Mutational analysis of a nanobody against a DUF2922 domain-containing protein

The target was a DUF2922 domain-containing protein from Carnobacteriaceae.

Target sequence: MAKSLELRFGTSLGKTKAMSVKDPILNLTTEKAQQAMNSIISLNMFQLEGANPYATVVGARYVERVVEDIFEVE

Starting nanobody, numbered sequentially: QVQLVESGGGSVQPGGSLRLSCVVSGYSISDLAKGWFRQVPGKGLEWVSGIDPEAIVSYYADSVKGRFTISQDNAKNTVYLQMNSLKPEDTAMYYCAAREIGKYYYSGEYYWGKGTQVTVSS

Co-folded model of the target and the binder:
């Protein structure tokens, strides 16, 4: 099953924005995930003073899609 | 005396590829947030791609996702941007940027290269 890594950020306007990473490194520690997210915030803080889409860390999680077919037409 | 020197820009036809390099001196890239920005004439600076210090996450603007790949080589202290399937809209001055990461607080100097021109036209 393919997993993705979802990084969840708070925006400067108080909303939540998610970034999806395909084929991620698995079993990331909290420290390494936070470091990566902090670097994204830090690099992009320059870009948009009024509407920063990556302002705070909310969380990180692995996401796995499971499909169970009921039927399939040949 | 941290310096970022871009190279690899040039002129290509639509659909072509270029690989940009950013050689960093005076600081280890494994301790920096890094990325690429571009400036299209008549528009402001646009973020293109970023990579965290340990290269755990590579991330991209929607306009380049699937076509561009950021990477780094710690032994050469160099950051790369592989640009495939180039479009005329990708024409811009491309800048390498890096930033120190504070432990608990946002703080740290931005470092910028001088830029390398990418032109995509017939």
């Amino acid at each position: 099953m393919a997993k993705s890594l979802e990084l969840r950020f708070g925006t400067s306007l108080g909303k939540t924005k998610a970034m999806s990473v395909k084929d991620p490194i698995l079993n990331l520690t909290t420290e390494k995930a936070q470091q990566a997210m902090n670097s994204i915030i830090s690099l992009n803080m320059f870009q948009l003073e009024g509407a920063n889409p990556y302002a705070t860390v909310v969380g990180a999680r692995y996401v796995e899609r499971v499909v169970e077919d009921i039927f399939e037409v040949e | 005396q941290v310096q970022l020197v871009e190279s690899g820009g040039g002129s290509v036809q639509p659909g072509g590829s270029l690989r940009l390099s950013c050689v960093v001196s005076g600081y280890s890239i494994s301790d920096l947030a890094k990325g690429w920005f571009r400036q299209v004439p008549g528009k402001g600076l646009e973020w293109v791609s970023g990579i965290d210090p340990e290269a755990i996450v590579s991330y991209y603007a929607d306009s380049v996702k699937g076509r561009f790949t950021i990477s780094q080589d710690n032994a050469k202290n160099t950051v790369y941007l592989q640009m495939n399937s180039l479009k005329p809209e990708d024409t811009a001055m491309y800048y390498c940027a890096a930033r120190e990461i504070g432990k608990y607080y946002y703080s740290g100097e931005y470092y910028w290269g001088k830029g390398t021109q990418v032109t995509v036209s017939s």

All structures and effects on binding were computed rather than measured, and are at best plausible estimates.

(1) V57F+R99L+Y110M replaced binder residues that touched target L7 and V21 (V57) and hydrogen-bonded to the target backbone at S42 (R99, Y110) and F46 (Y110). With these mutations, the binder was predicted to hold the target less firmly. No reliable binding geometry emerged, and no single mutation could be blamed.

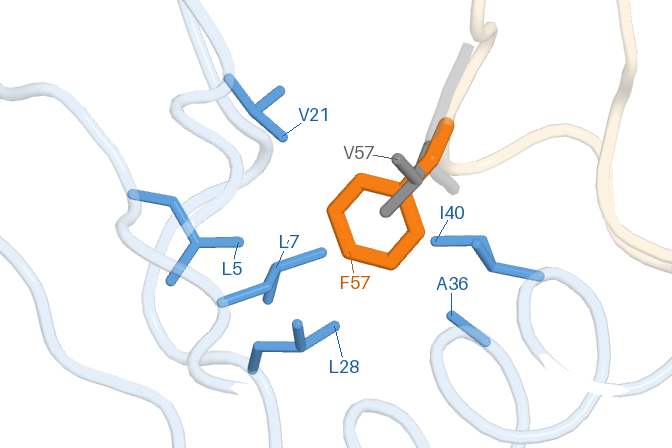
V57F near target L7, V21 and I40, with the old side chain gray, the new one orange and target residues blue. The close-ups each come from a single predicted structure, whose polar contacts are dashed; a bond that most other predictions lack is treated as absent in the text.

(2) I56L altered a CDR2 residue lying against target I25, L28 and K32. Predicted binding of this variant was on par with that of the running best, which was retained. Leucine kept those contacts, probably because it matches isoleucine in size and hydrophobicity, although binder V57 lost contact with target L7.

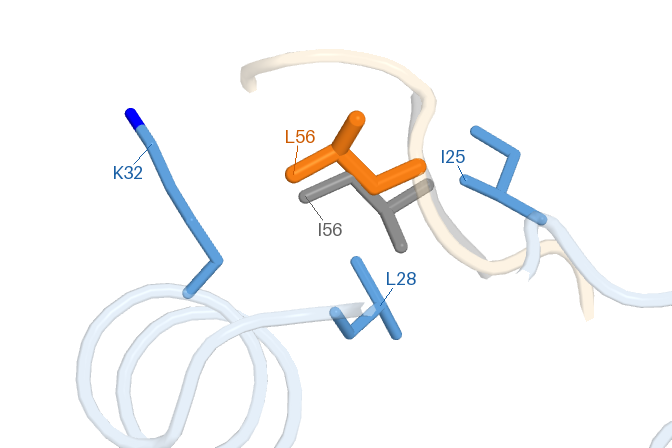
I56L with target I25, L28 and K32.

(3) D52E lengthened an acidic CDR2 side chain that rested on target A36. Computationally, this binder bound unfavorably compared with the running best. Its placement was uncertain. Since the charge was unchanged, the extra length may have fitted poorly against the target helix.

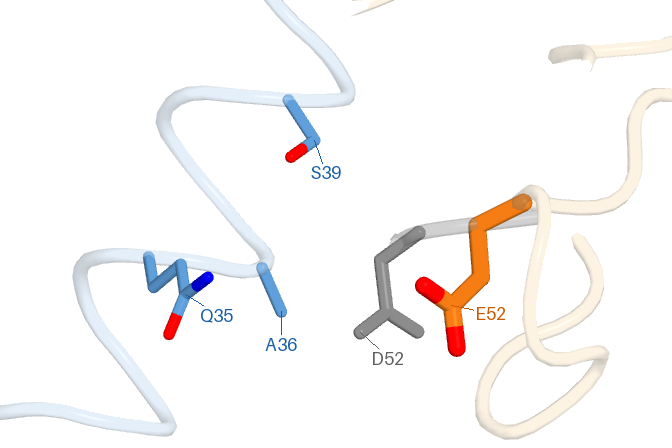
D52E with target Q35, A36 and S39.

(4) K34W replaced a CDR1 lysine that only grazed target L43. With K34W, the modelled binder held the target less firmly. No dependable complex was obtained, and the lysine's marginal contact did not explain the loss.

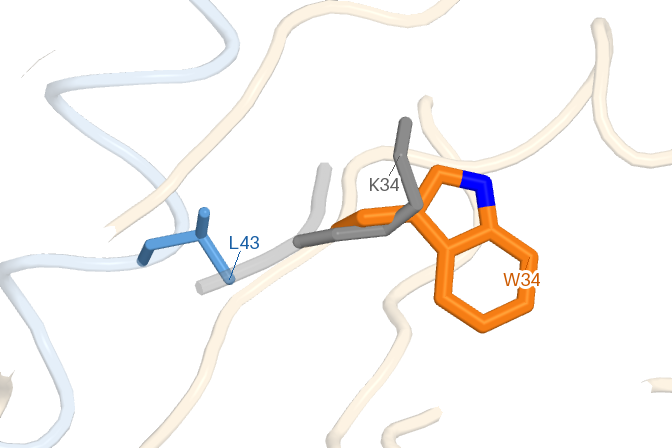
K34W beside target L43.

(5) I56R introduced a positive charge where isoleucine had met target I25, L28 and K32. This variant's predicted binding was weaker than that of the running best. Its contacts were unresolved, but arginine plausibly suited neither the hydrophobic side chains nor the like-charged lysine.

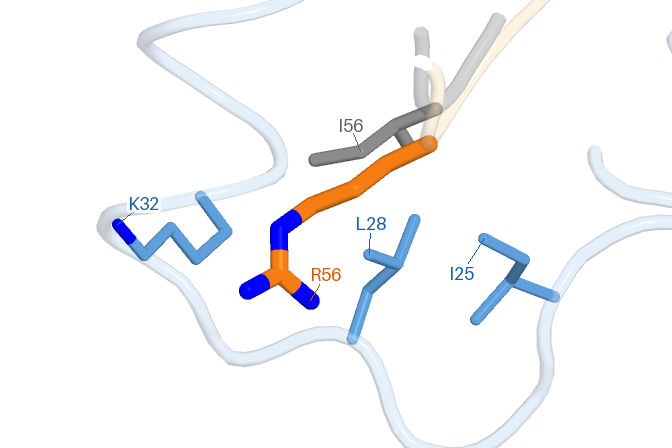
I56R with target I25, L28 and K32.

(6) In E54F+R99K+G108S, the original E54 had formed a salt bridge with target K32, R99 had bonded to the backbone of target S42, and G108 had lacked a stable contact. Computationally, the variant bound unfavorably compared with the running best. It could not be placed reliably. Removing the salt bridge may have contributed, but was not tested alone.

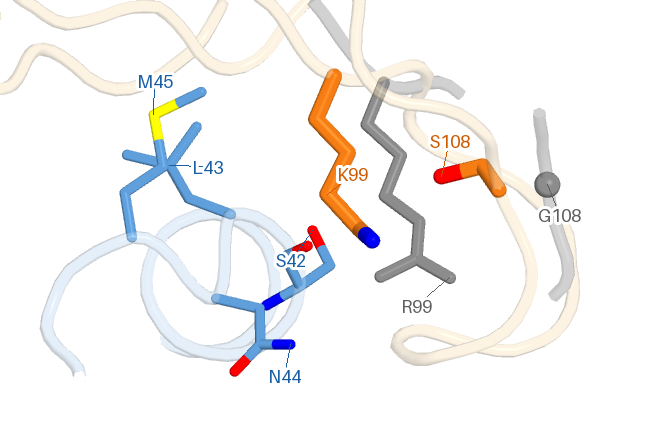
R99K and G108S with target S42, L43, N44 and M45.

(7) I56L+Y59K+R99G changed the binder's contacts with target I25, L28 and K32 (I56), M19 and I40 (Y59), and S42 (R99). With these mutations, the binder was expected to hold the target less firmly. Its orientation was unclear. Because I56L alone was tolerated, the cost probably lay in the other mutations or the combination; a lysine beside hydrophobic target M19 and I40 was one candidate.

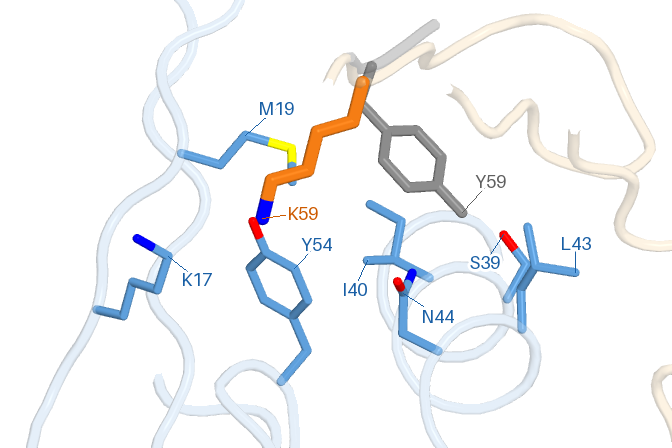
Y59K, overlaid on the earlier design's pose, with target K17, M19 and I40.

(8) G35V added a side chain at a CDR1 position in marginal contact with target L43. Predicted binding of this variant was weaker than that of the running best. No trustworthy contacts emerged. Valine's branching close to the backbone may have fitted poorly here.

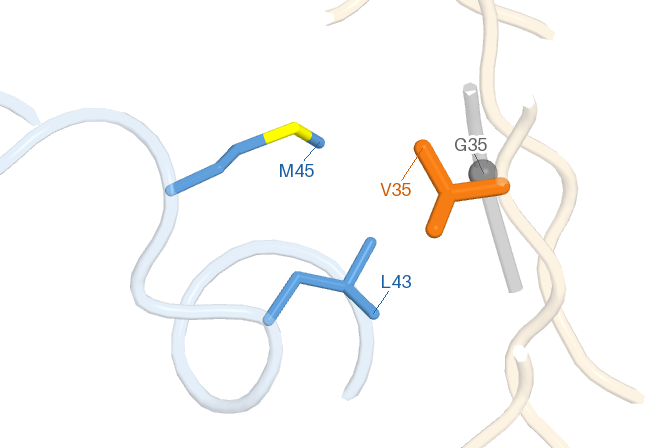
G35V with target L43 and M45.

(9) I56N put a small amide in place of the isoleucine facing target I25, L28 and K32. Computationally, this binder compared unfavorably with the running best. The complex was poorly defined, possibly because a polar group could not replace the hydrophobic packing.

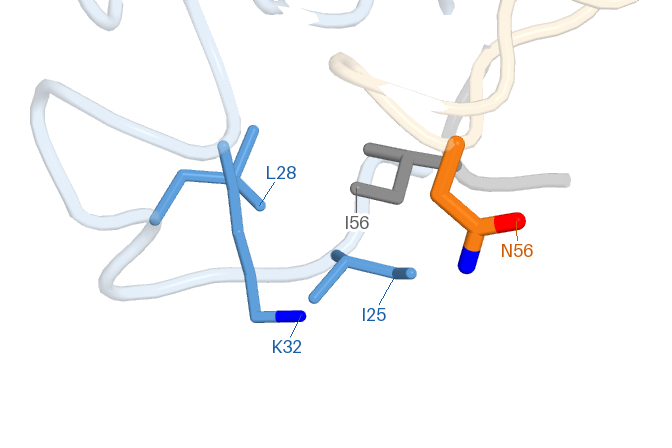
I56N, overlaid on the earlier design's pose, with target I25, L28 and K32.

(10) I56V shortened the same side chain opposite target I25, L28 and K32. With I56V, the binder was predicted to hold the target less firmly, and its position was uncertain. Taken with the other substitutions here, this suggested that the site needed the reach of isoleucine or leucine as well as their hydrophobicity.

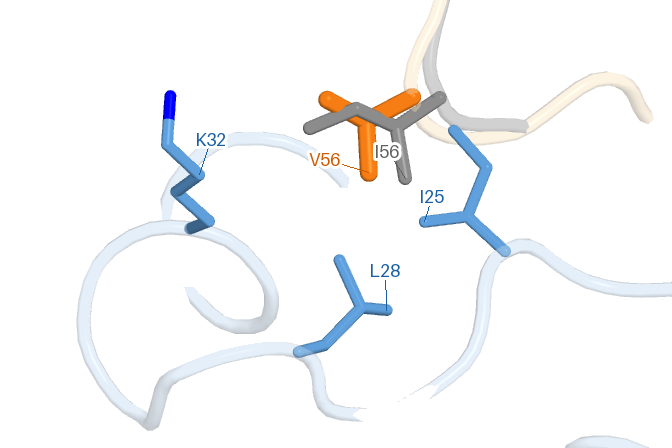
I56V with target I25, L28 and K32.

(11) Y110S removed a CDR3 ring that lay against target F46 and hydrogen-bonded to the backbone of target S42 and F46. Predicted binding was on par with that of the running best, so the mutation was not kept. Serine still touched target F46, but the tyrosine's hydrogen bonds disappeared, as did that from binder R99 to target S42. These bonds apparently added little.

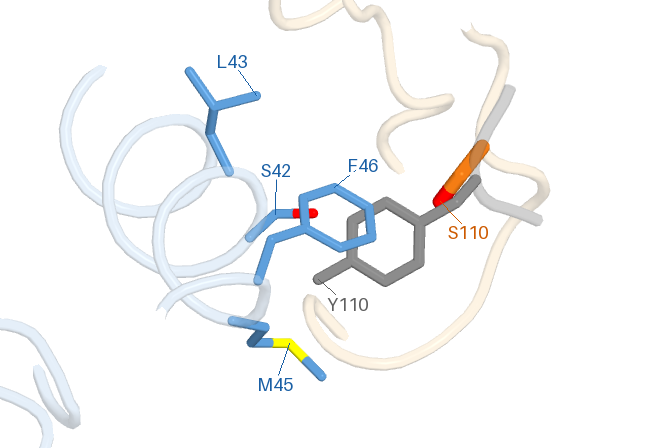
Y110S with target S42, L43, M45 and F46.

(12) G50L enlarged a CDR2 glycine that brushed target L43. Computationally, the binder carrying G50L bound unfavorably compared with the running best. It adopted no well-defined position, perhaps because leucine crowded this part of the interface.

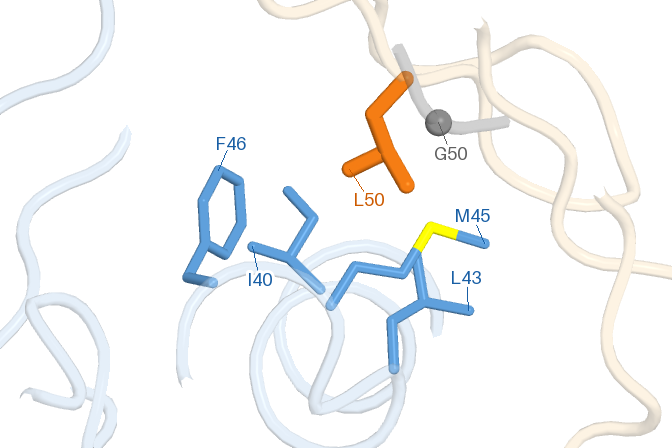
G50L with target I40, L43, M45 and F46.

(13) D52S exchanged the aspartate resting on target A36 for a small, neutral residue. With D52S, the modelled binder held the target more firmly and became the running best. Serine preserved that contact. Together with D52E, this suggested that less bulk, or no charge to bury, suited the helix surface around a small nonpolar alanine.

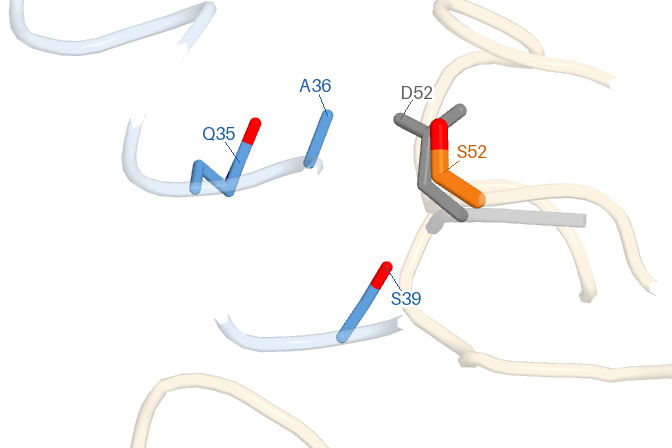
D52S with target Q35, A36 and S39.

(14) V57A+Y59S+Y106W, added to D52S, trimmed the residues touching target L7 and A36 (V57) and M19 and I40 (Y59), and enlarged the one touching target M45 (Y106). This variant's predicted binding was weaker than that of the running best. No reliable interface emerged. Reduced hydrophobic packing by CDR2 was a plausible cause, but could not be separated from the effect of tryptophan.

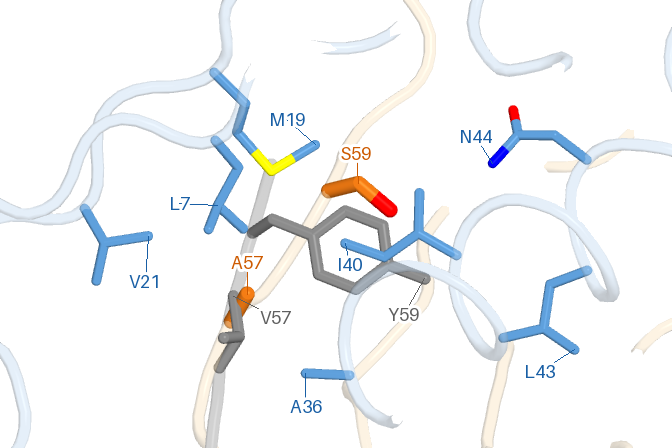
V57A and Y59S with target L7, M19, A36 and I40.

(15) G35Y placed a large aromatic residue at the CDR1 glycine that skimmed target L43. Computationally, this binder bound far more favorably than the running best, and G35Y was carried forward with D52S. The tyrosine lay against target L43 and hydrogen-bonded to the backbone of target S39. Unlike valine, it probably had the reach to fill a gap and anchor its hydroxyl on the helix. In the binder's framework, F37 and L45 gained contact with target L48, and L45 formed a backbone hydrogen bond with target E49. Binder L45, P53 and I56 lost contact with target F46, S39 and I25, respectively.

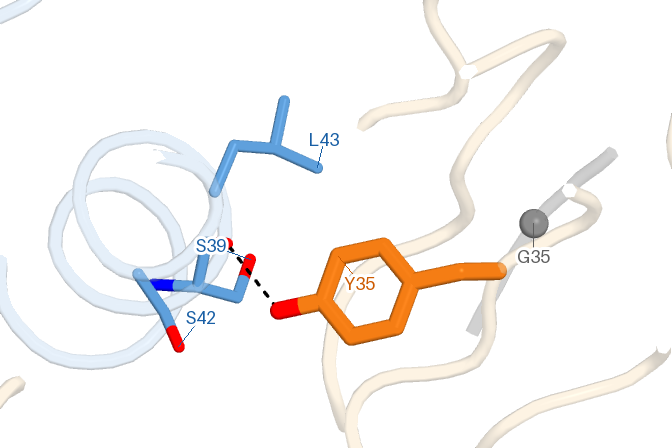
G35Y with target S39, S42 and L43.

(16) Y106R replaced the CDR3 tyrosine lying on target M45. Predicted binding of this variant was weaker than that of the running best. Arginine found no lasting partner, binder F37 lost target F46 and L48, and binder L45 also lost target L48. An aromatic ring likely covered the methionine better than a flexible, charged chain, and may have steadied the framework contacts.

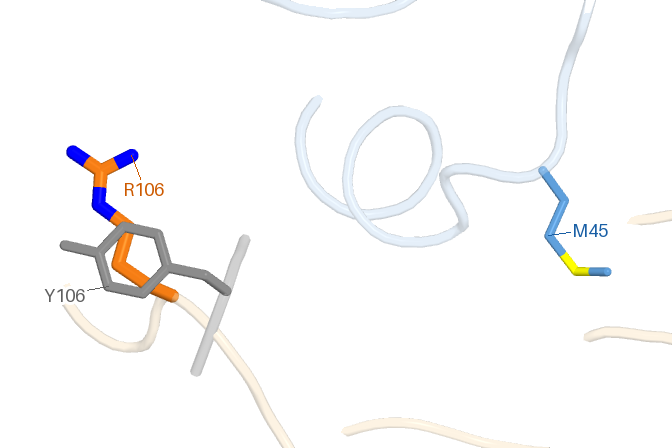
Y106R beside target M45.

(17) In Y59H+R99G+Y104F, the original Y59 had touched target M19 and I40 and bonded to the backbone of target S39, R99 had hydrogen-bonded to target S42, and Y104 had grazed target N38. With these mutations, the binder was predicted to hold the target more firmly, and all were kept. H59 retained the packing without the hydrogen bond, G99 made no stable contact, and F104 only brushed target Q34 and N38. Binder Y35 gained a hydrogen bond to target S42, while binder V57 and K103 reached target I40 and E31, respectively. Binder W47 lost target L48, and binder Y105 lost target N38 and I41. Removing arginine may have freed target S42 for binder Y35, although no mutation's share was isolated.

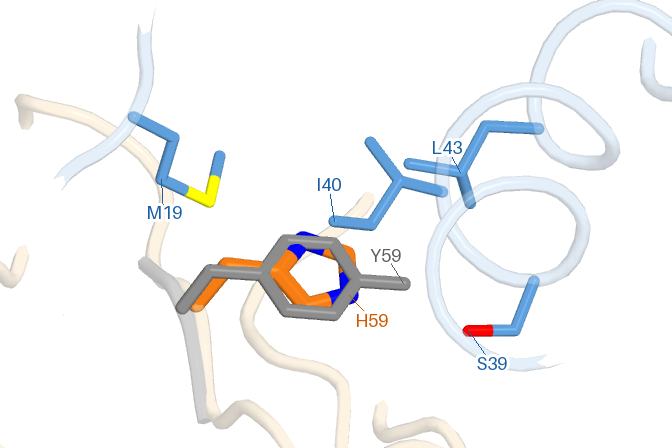
Y59H with target M19, S39, I40 and L43.

(18) In Y35R+K103D+Y106L, the original Y35 had engaged target S39, S42 and L43. K103 had formed a salt bridge with target E31 and contacted target Q34 and N38, while Y106 had covered target N38, I41, S42 and M45. Computationally, the variant bound far less favorably than the running best. It could not be positioned with confidence. Loss of the aromatic rings and repulsion between binder D103 and target E31 could each have contributed.

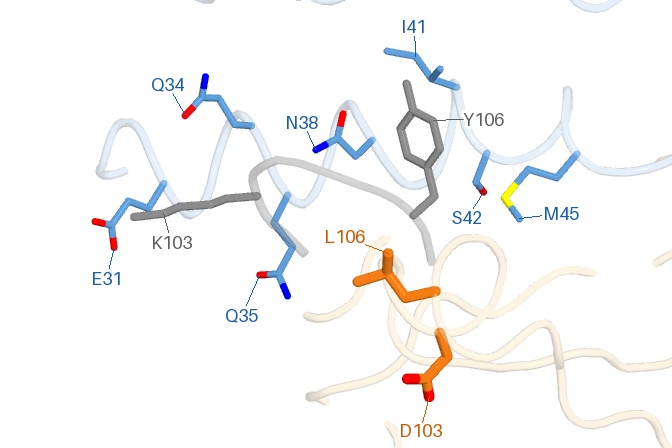
Y106L and K103D, overlaid on the earlier design's pose, with target E31, N38, I41 and M45.

(19) Y35G+I101L+Y106G removed the tyrosines contacting target S39, S42 and L43 (Y35) and N38, I41, S42 and M45 (Y106), and reshaped I101, which met target Q35, N38 and S39. With these mutations, the modelled binder held the target far less firmly. The glycines made only glancing contact, and L101 lost target Q35. Binder F37 and L45 lost their packing against target L48, and the backbone bond from L45 shifted from target E49 to L48. New contacts from binder Y105 to target N38 and binder Y110 to target S42 apparently did not compensate. The earlier single mutations pointed to the missing rings as likely causes, without excluding I101L.

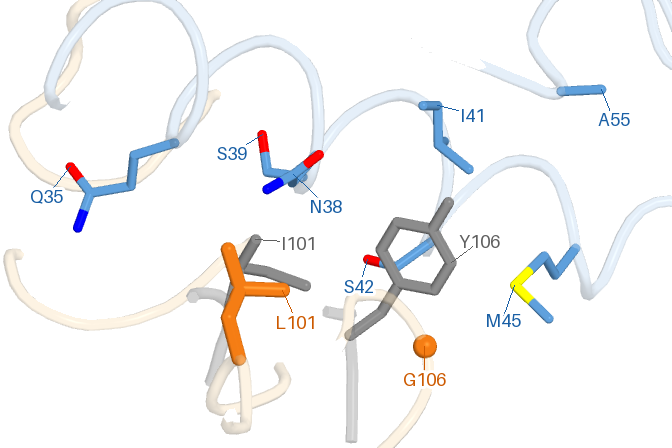
I101L and Y106G with target Q35, N38, S39, S42 and M45.

The overall best was variant 17, carrying G35Y+D52S+Y59H+R99G+Y104F. Its predicted binding was far better than that of the starting nanobody, and its interface was modelled with moderate confidence.

Final sequence: QVQLVESGGGSVQPGGSLRLSCVVSGYSISDLAKYWFRQVPGKGLEWVSGISPEAIVSHYADSVKGRFTISQDNAKNTVYLQMNSLKPEDTAMYYCAAGEIGKFYYSGEYYWGKGTQVTVSS

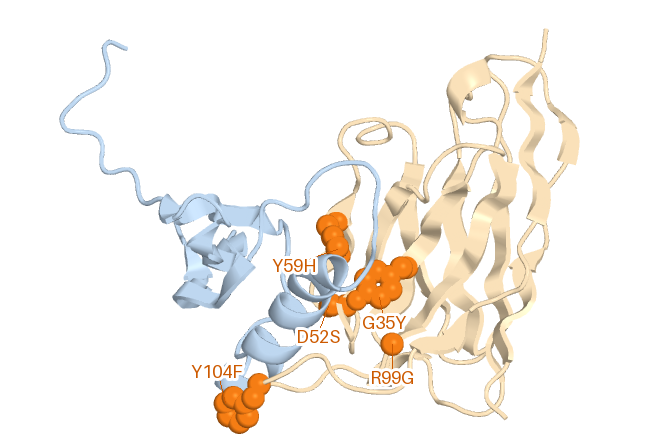
The final complex, with the target pale blue, the binder pale orange and side chains that differ from the start as orange spheres.

The predictions favored a binder that covered the target's helical face from E31 to M45. The clearest gains came from tyrosine at binder position 35, reaching target S39, S42 and L43, and from a small, neutral serine at 52, against target A36. Isoleucine or leucine suited position 56 beside target L28 and K32, and tyrosine suited 106 over target M45. Histidine at 59, glycine at 99 and phenylalanine at 104 were favored as a set, while 110 tolerated serine in the starting design.

The best model also paired binder E54 and K103 with the opposite charges of target K32 and E31. It set binder V57 against target L7, V21 and I40, and hydrophobic framework residues against target L43, F46 and L48, although none of these binder residues was tested alone. The predictions argued against glutamate at binder position 52, shorter or polar residues at 56, glycine or valine at 35, arginine at 106, tryptophan at 34 and leucine at 50.